The target was a 4Fe-4S ferredoxin-type domain-containing protein.

Target sequence: MTTSSSKFKFITCDPELCVGCQLCEYICSYTKTGEFNTYHSRIRTVRAEEILITAVACRTCEDAPCVIACPRDALIQDKDTGIIHVDNSKCDGCAWCVVACDFGAISIDPASKLAEICDQCEDVEGGPQCVIWCPKEALELVTADQLAQKARRKLAVKEVLGK

Starting minibinder: PSSSSIRRKAREVARKIKESEVMRKLRRVIERVKKNPPFREFLPVFPFMVLLLIENIDDPDEIVEMIDRILEKVERQLDAQ

Co-folded model of the target and the binder:
């Protein structure tokens, strides 16, 4: 997929490094709620055909479809960071944002009926805990342009060294 | 995986840690965390992190390596104070 560079950062996972241990999910839930489980995680590991293992969190989309789709205006995207905040006083758990997200990055907490979206741990000292604690160092907080540049560099190195 | 499979893997991981430099690192990290009140929340969570790795990763050598990296990350945070 070719996209223009975005100024917004998001959590990305390198599938060459990720082993699917799910620690990022547990750490996220723990950081956000104090529960060491996966129930409140805003990042999810993805296993495609047992060939690809990676993790997905909110991509901080420009003109975010989840924000547009919310009938209660409970989702507000920060103009500077792209981070999408949920106004818990307005959210009613209707899940239109879940349907609208192209990446499956939004869930509804079944107990509170509130949307849960990665906020990059902006309220946490030290930043994104999933990045900090990943034992394979597969996670980074980067822009789409930075991710594309990294991929091009890896390919160039393989072609130069793997001839 | 069954609970007997997990117990066997846990014993093998423990054995490998005892025979490696990771044991010294673990003891050092625990002592430093105890002396540093903002980090004491690590102590009750760490066993659950280890259990999670044992449940989800097949290779005991990889589990030990991942535990080692977690300990290094705790030390980096302690050093940054």
């Amino acid at each position: 997929m070719t996209t223009s560079s975005s100024k917004f950062k998001f959590i990305t996972c390198d599938p060459e490094l990720c082993v699917g241990c799910q620690l990022c999910e547990y750490i996220c839930s723990y950081t956000k709620t104090g529960e060491f489980n996966t129930y409140h995680s805003r990042i999810r590991t993805v296993r495609a055909e047992e060939i690809l293992i990676t993790a997905v969190a909110c991509r901080t989309c420009e003109d975010a479809p989840c924000v547009i789709a919310c009938p209660r205006d409970a989702l507000i995207q920060d103009k500077d960071t792209g981070i999408i905040h949920v106004d818990n006083s307005k959210c009613d758990g209707c899940a239109w944002c879940v349907v609208a997200c192209d990446f499956g990055a939004i869930s509804i907490d079944p107990a509170s009926k509130l949307a849960e979206i990665c906020d990059q741990c902006e309220d946490v000292e030290g930043g994104p805990q999933c990045v900090i604690w990943c034992p394979k160092e597969a996670l980074e907080l980067v822009t789409a342009d930075q991710l594309a540049q990294k991929a091009r560099r890896k390919l160039a190195v393989k072609e130069v060294l793997g001839k | 995986p069954s609970s007997s499979s997990i117990r066997r893997k846990a014993r093998e991981v423990a054995r490998k840690i005892k025979e490696s430099e990771v044991m010294r690192k673990l003891r050092r990290v625990i002592e430093r965390v105890k002396k540093n009140p903002p980090f004491r929340e690590f102590l009750p969570v760490f066993p659950f992190m280890v259990l999670l790795l044992i449940e989800n990763i097949d290779d005991p050598d990889e589990i030990v390596e991942m535990i080692d990296r977690i300990l290094e990350k705790v030390e980096r945070q302690l050093d940054a104070q």

All structures and binding outcomes here were computed, not measured.

The first variant combined E41S and F48N on binder helix 3, where E41 had grazed target Y30 and F48 had rested against target F36. For this pair, predicted binding was higher, and it became the current lead. The binder shifted: S41 met target E35 and F36 and hydrogen-bonded to the F36 backbone, while N48 brushed target Y26. Binder F39 and F42 also reached target F36, so the smaller side chains may have let the helix reseat.

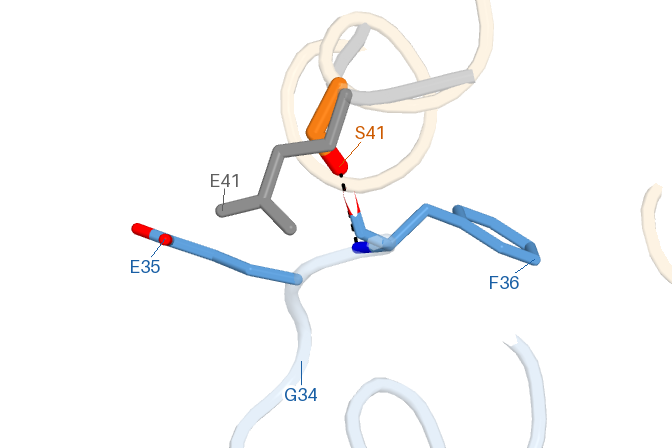
E41S near target G34, E35 and F36, with the old side chain gray, the new one orange and target residues blue. These views use one predicted model apiece and draw its polar contacts as dashes; the discussion ignores those that don't recur across predictions.

Next came L52M, N56F and I57F. L52 had touched target C21 and Q22, N56 had hydrogen-bonded to target R47 and the V19 backbone, and loop residue I57 had leaned on V19. The variant was expected to bind less tightly than the current lead. It docked differently, with both phenylalanines on target V19. Phenylalanine cannot supply asparagine's side-chain hydrogen bonds, which plausibly contributed.

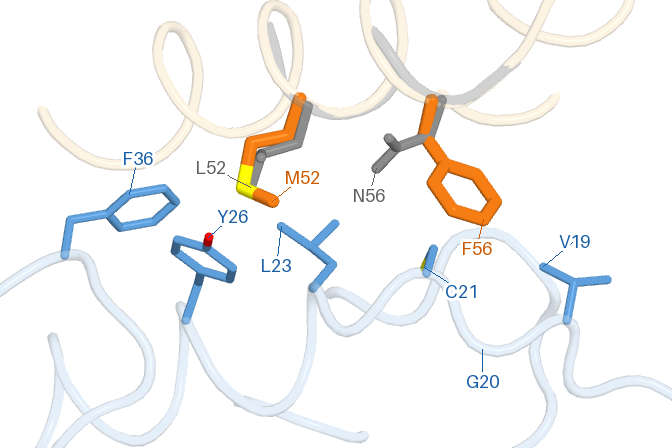
L52M and N56F with target V19, G20, C21, L23, Y26 and F36.

Q77H changed a helix 4 residue lying against target W133. The computed call was a large improvement, and the mutation was carried forward. H77 stayed on W133 and binder F39 joined it, although binder S41 lost its hold on target F36. The flat imidazole perhaps suited the tryptophan ring better than a flexible amide.

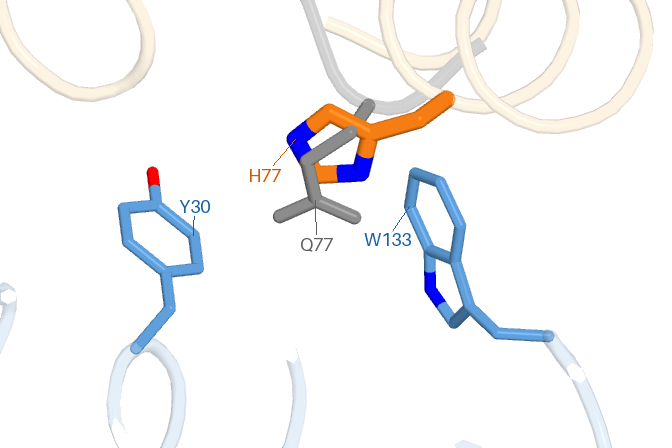
Q77H beside target Y30 and W133.

F39M, S41E and L52N followed. F39 had contacted target Y30, F36 and W133, S41 had skimmed F36, and L52 had covered target C21 and Q22. For this set, predicted binding was lower. E41 and N52 both made new hydrogen bonds, but M39 missed W133, and binder N48 lost a hydrogen bond to target Y26. The added bonds may not have repaid the cost of taking polar groups out of water.

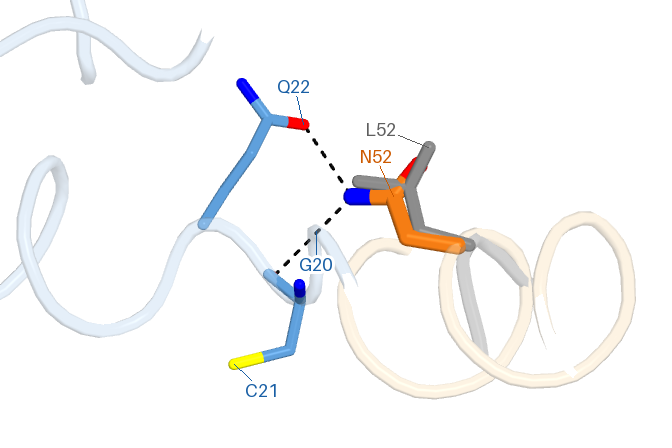
L52N beside target G20, C21 and Q22.

S41F, K73Y and H77R replaced the serine near target F36 and two residues on target W133, of which K73 also hydrogen-bonded to the target I132 backbone. The variant was predicted to bind far less tightly than the current lead. No reliable bound arrangement emerged, so contacts could not explain the drop.

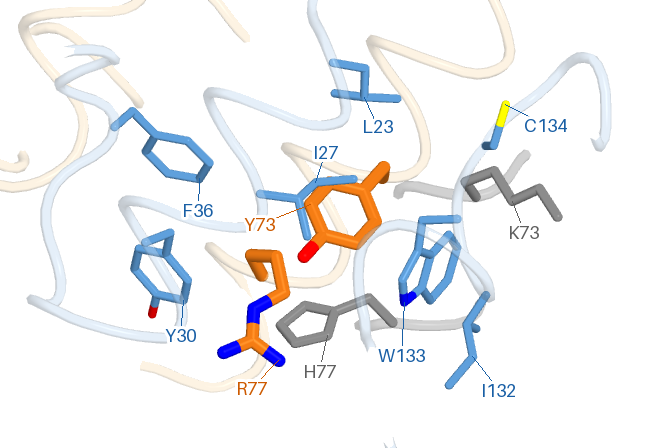
K73Y and H77R with target residues including Y30, I132 and W133.

F42Y, V45I and E62I came together. F42 had touched target F36, V45 had met target Y26 and F36, and E62 had lightly contacted target V19 and K136. The prediction was weakened binding relative to the current lead. In a shifted pose, Y42 reached target W133 and hydrogen-bonded to target T31, I45 met target Y30 and F36, and I62 had no lasting partner. Binder F39 lost Y30 and F36, possibly displaced by its enlarged neighbors.

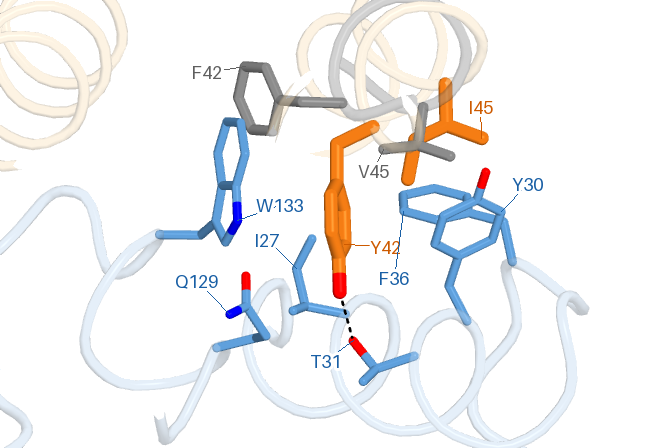
F42Y and V45I with target I27, Y30, T31, F36, Q129 and W133.

L52V, L53M and E62M altered both leucines on target C21 and the glutamate near target K136. For this combination, modelled binding was lower. M53 kept C21, but V52 and M62 made only glancing contacts, and binder N48 and N56 lost their hydrogen bonds to target Y26 and V19, respectively. Valine may have been too short to replace leucine.

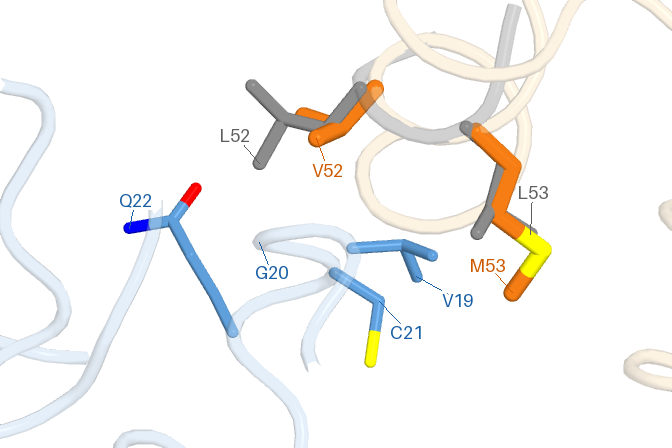
L52V and L53M beside target V19, G20, C21 and Q22.

F39G, I70V and K73E changed F39 on the target's aromatic patch, I70 on target L23 and P135, and K73 on target I132 and W133. The variant was expected to bind much less tightly than the current lead. It could not be placed with confidence, so lost nonpolar packing and the reversed charge were only possible causes.

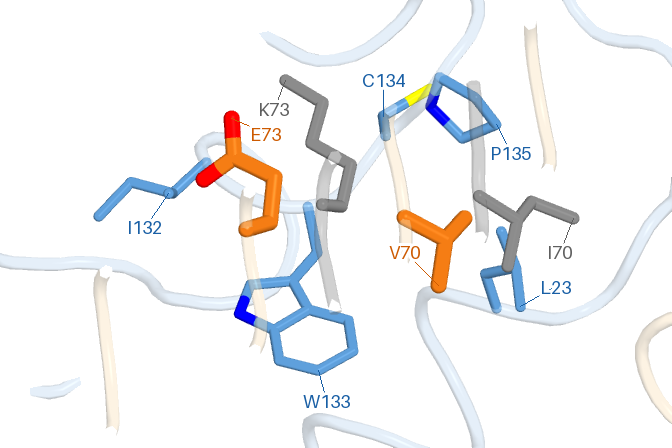
K73E and I70V with target L23, I132, W133, C134 and P135.

E62F and I70M, both on helix 4, replaced a marginal contact with target V19 and K136 and a firmer one with target L23 and P135. The computed call was greatly weakened binding. F62 lay against K136, while M70 traded L23 for target W133. The binder shifted and its F39 and F42 left target F36, suggesting that the new contacts came at the expense of helix 3.

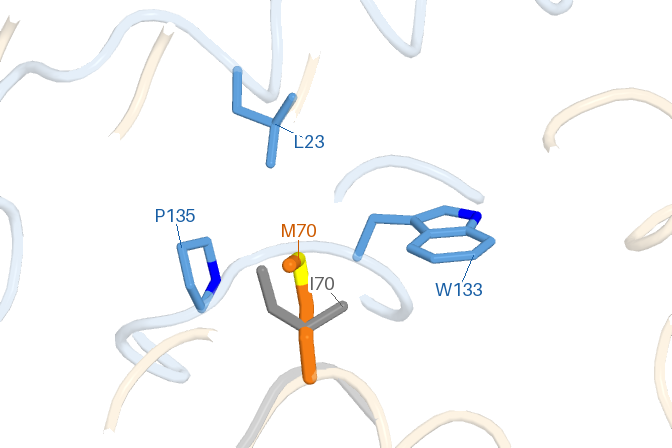
I70M beside target L23, W133 and P135.

S41V alone changed the serine that skimmed target F36. For this mutation, predicted binding was far lower. V41 packed against F36, yet binder N48 lost its bond to target Y26. A branched, nonpolar side chain may have disturbed the seating of the helix, so closer local contact was no guarantee of improvement.

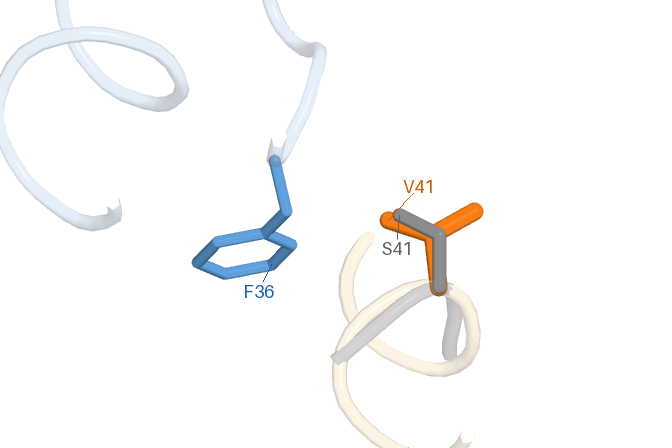
S41V beside target F36.

P38L and F39Y changed neighbors on helix 3. P38 had brushed target Y30, G34 and F36, while F39 had spanned target Y30, F36 and W133. The variant was predicted to bind far less tightly than the current lead. L38 remained peripheral, Y39 kept only F36, and binder V74 lost W133. The added hydroxyl may have fitted poorly, or removing proline may have altered the backbone.

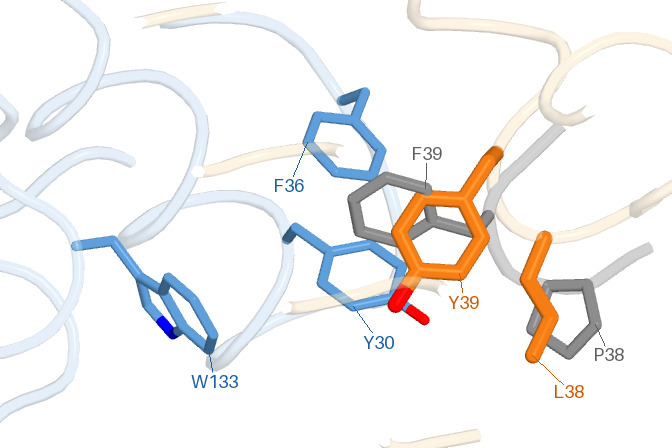
F39Y and P38L with target Y30, F36 and W133.

V45R and N48P replaced the valine on target Y26 and F36 and the asparagine bonded to Y26. The prediction was sharply weakened binding, with no dependable pose to inspect. Proline within a helix and a long, charged side chain at a nonpolar contact were both plausible liabilities.

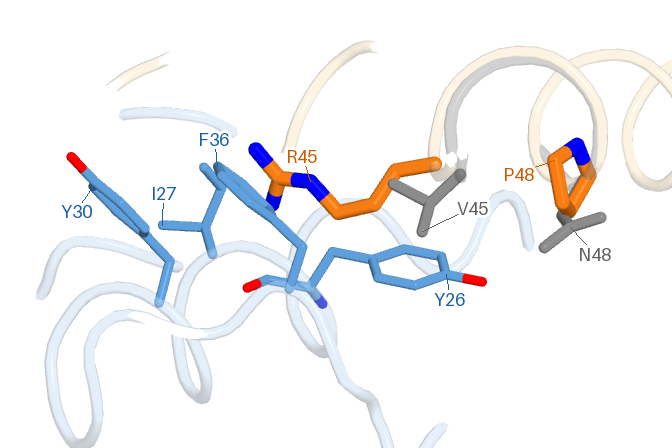
V45R and N48P overlaid on the earlier pose, with target Y26, I27, Y30 and F36.

S41I and L52W enlarged the serine near target F36 and the leucine on target C21 and Q22. For this pair, computed binding was much lower. The binder's placement was uncertain, though isoleucine may have repeated the problem valine had at position 41.

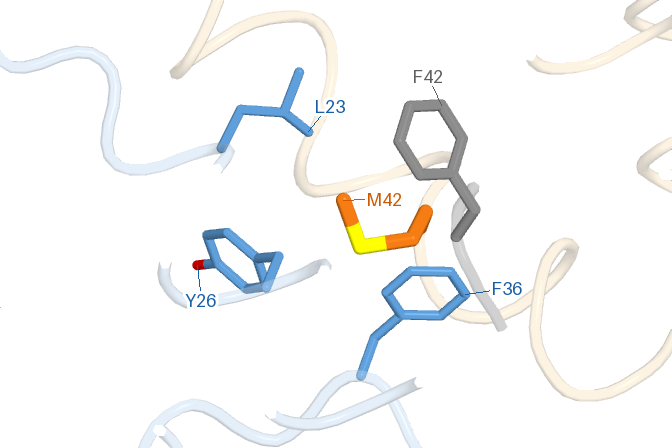
F42M beside target L23, Y26 and F36.

Correction on order: F42M with I70L came just before that pair, on the same current lead. F42 had rested on target F36, and I70 on target L23 and P135. The variant was expected to bind far less tightly. M42 touched target Y26 and F36, L70 moved to target W133, and binder N48 lost its bond to Y26. As with I70M, contact with L23 disappeared, hinting that isoleucine's shape mattered. Neither mutation was carried into the S41I and L52W variant.

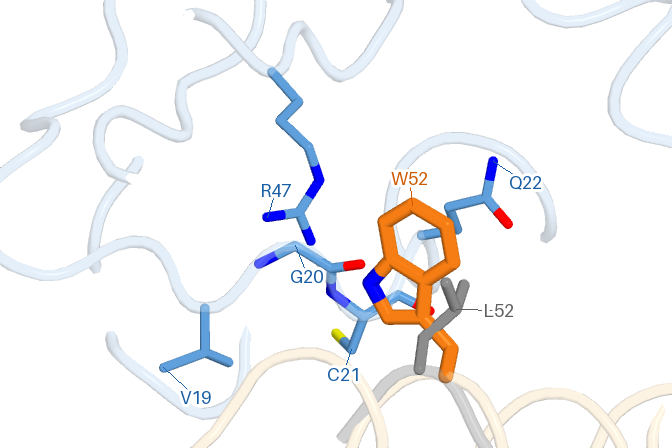
L52W overlaid on the earlier pose, with target V19, G20, C21, Q22 and R47.

L52W returned with E62I and I70V, at positions that had faced target C21 and Q22, V19 and K136, and L23 and P135, respectively. The computed call was a large loss relative to the current lead. V70 kept its partners and I62 had none, while W52 lay across target V19, G20 and C21. Binder N48 and M49 lost target Y26, and binder L53 lost C21, so the bulky indole may have pried helix 3 away.

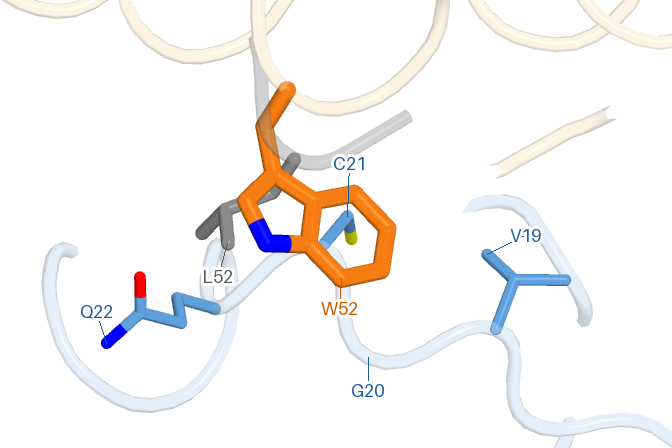
L52W beside target V19, G20, C21 and Q22.

I17V, F39M and P44D changed F39 on target Y30, F36 and W133, plus residues on helices 1 and 3 without stable target contacts. For this set, predicted binding was higher, and all three were kept. M39 held Y30 and F36, binder S41 regained its bond to the F36 backbone, and binder H77 hydrogen-bonded to Y30. V17 and D44 still lacked steady partners. Since F39M had also appeared in a losing variant, the credit could not be assigned to it alone.

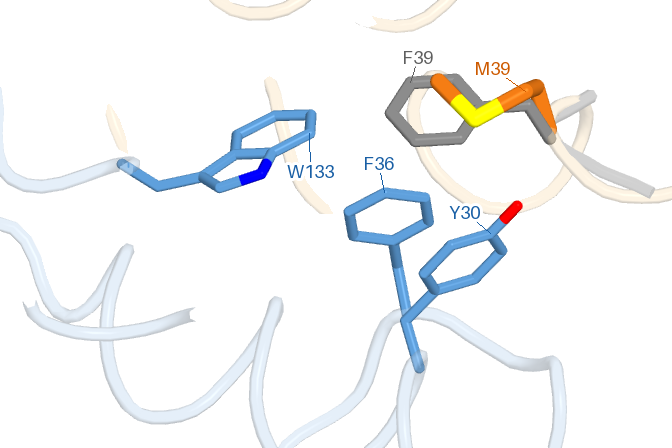
F39M beside target Y30, F36 and W133.

That variant was the best overall, carrying I17V, F39M, E41S, P44D, F48N and Q77H. It was predicted to bind far better than the start, through a confidently modelled interface.

Final sequence: PSSSSIRRKAREVARKVKESEVMRKLRRVIERVKKNPPMRSFLDVFPNMVLLLIENIDDPDEIVEMIDRILEKVERHLDAQ

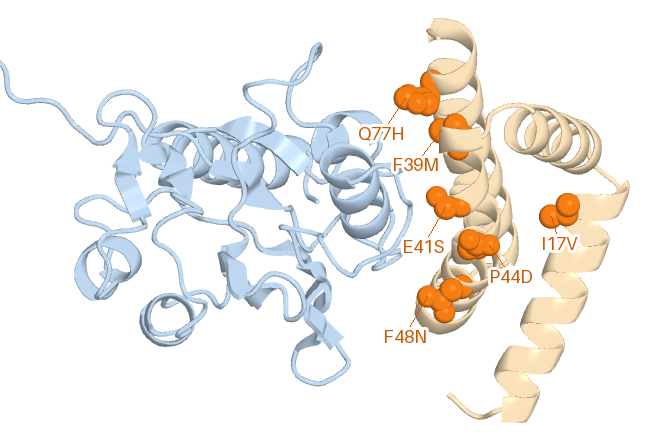
The final complex, with the target pale blue, the binder pale orange and side chains that differ from the start as orange spheres.

Overall, the predictions favored covering target Y26, Y30, F36 and W133 with binder helices 3 and 4: methionine or phenylalanine at 39, phenylalanine at 42, valine at 45 and 74, and histidine at 77, the only gain traced to a single mutation. Medium-sized nonpolar binder residues M49, L52, L53, I57, M66 and I70 covered target V19, C21, L23 and P135. The favored polar contacts came from binder S41, N56, R69 and K73 to the target backbone, binder N48 to target Y26, and binder E62 in a salt bridge with target K136.

The predictions disfavored valine at binder position 41 most clearly. On the weaker evidence of combined mutations, they also argued against other bulky residues at 41, glycine or tyrosine at 39, arginine at 45, proline at 48, and replacing L52, N56, E62, I70 or K73.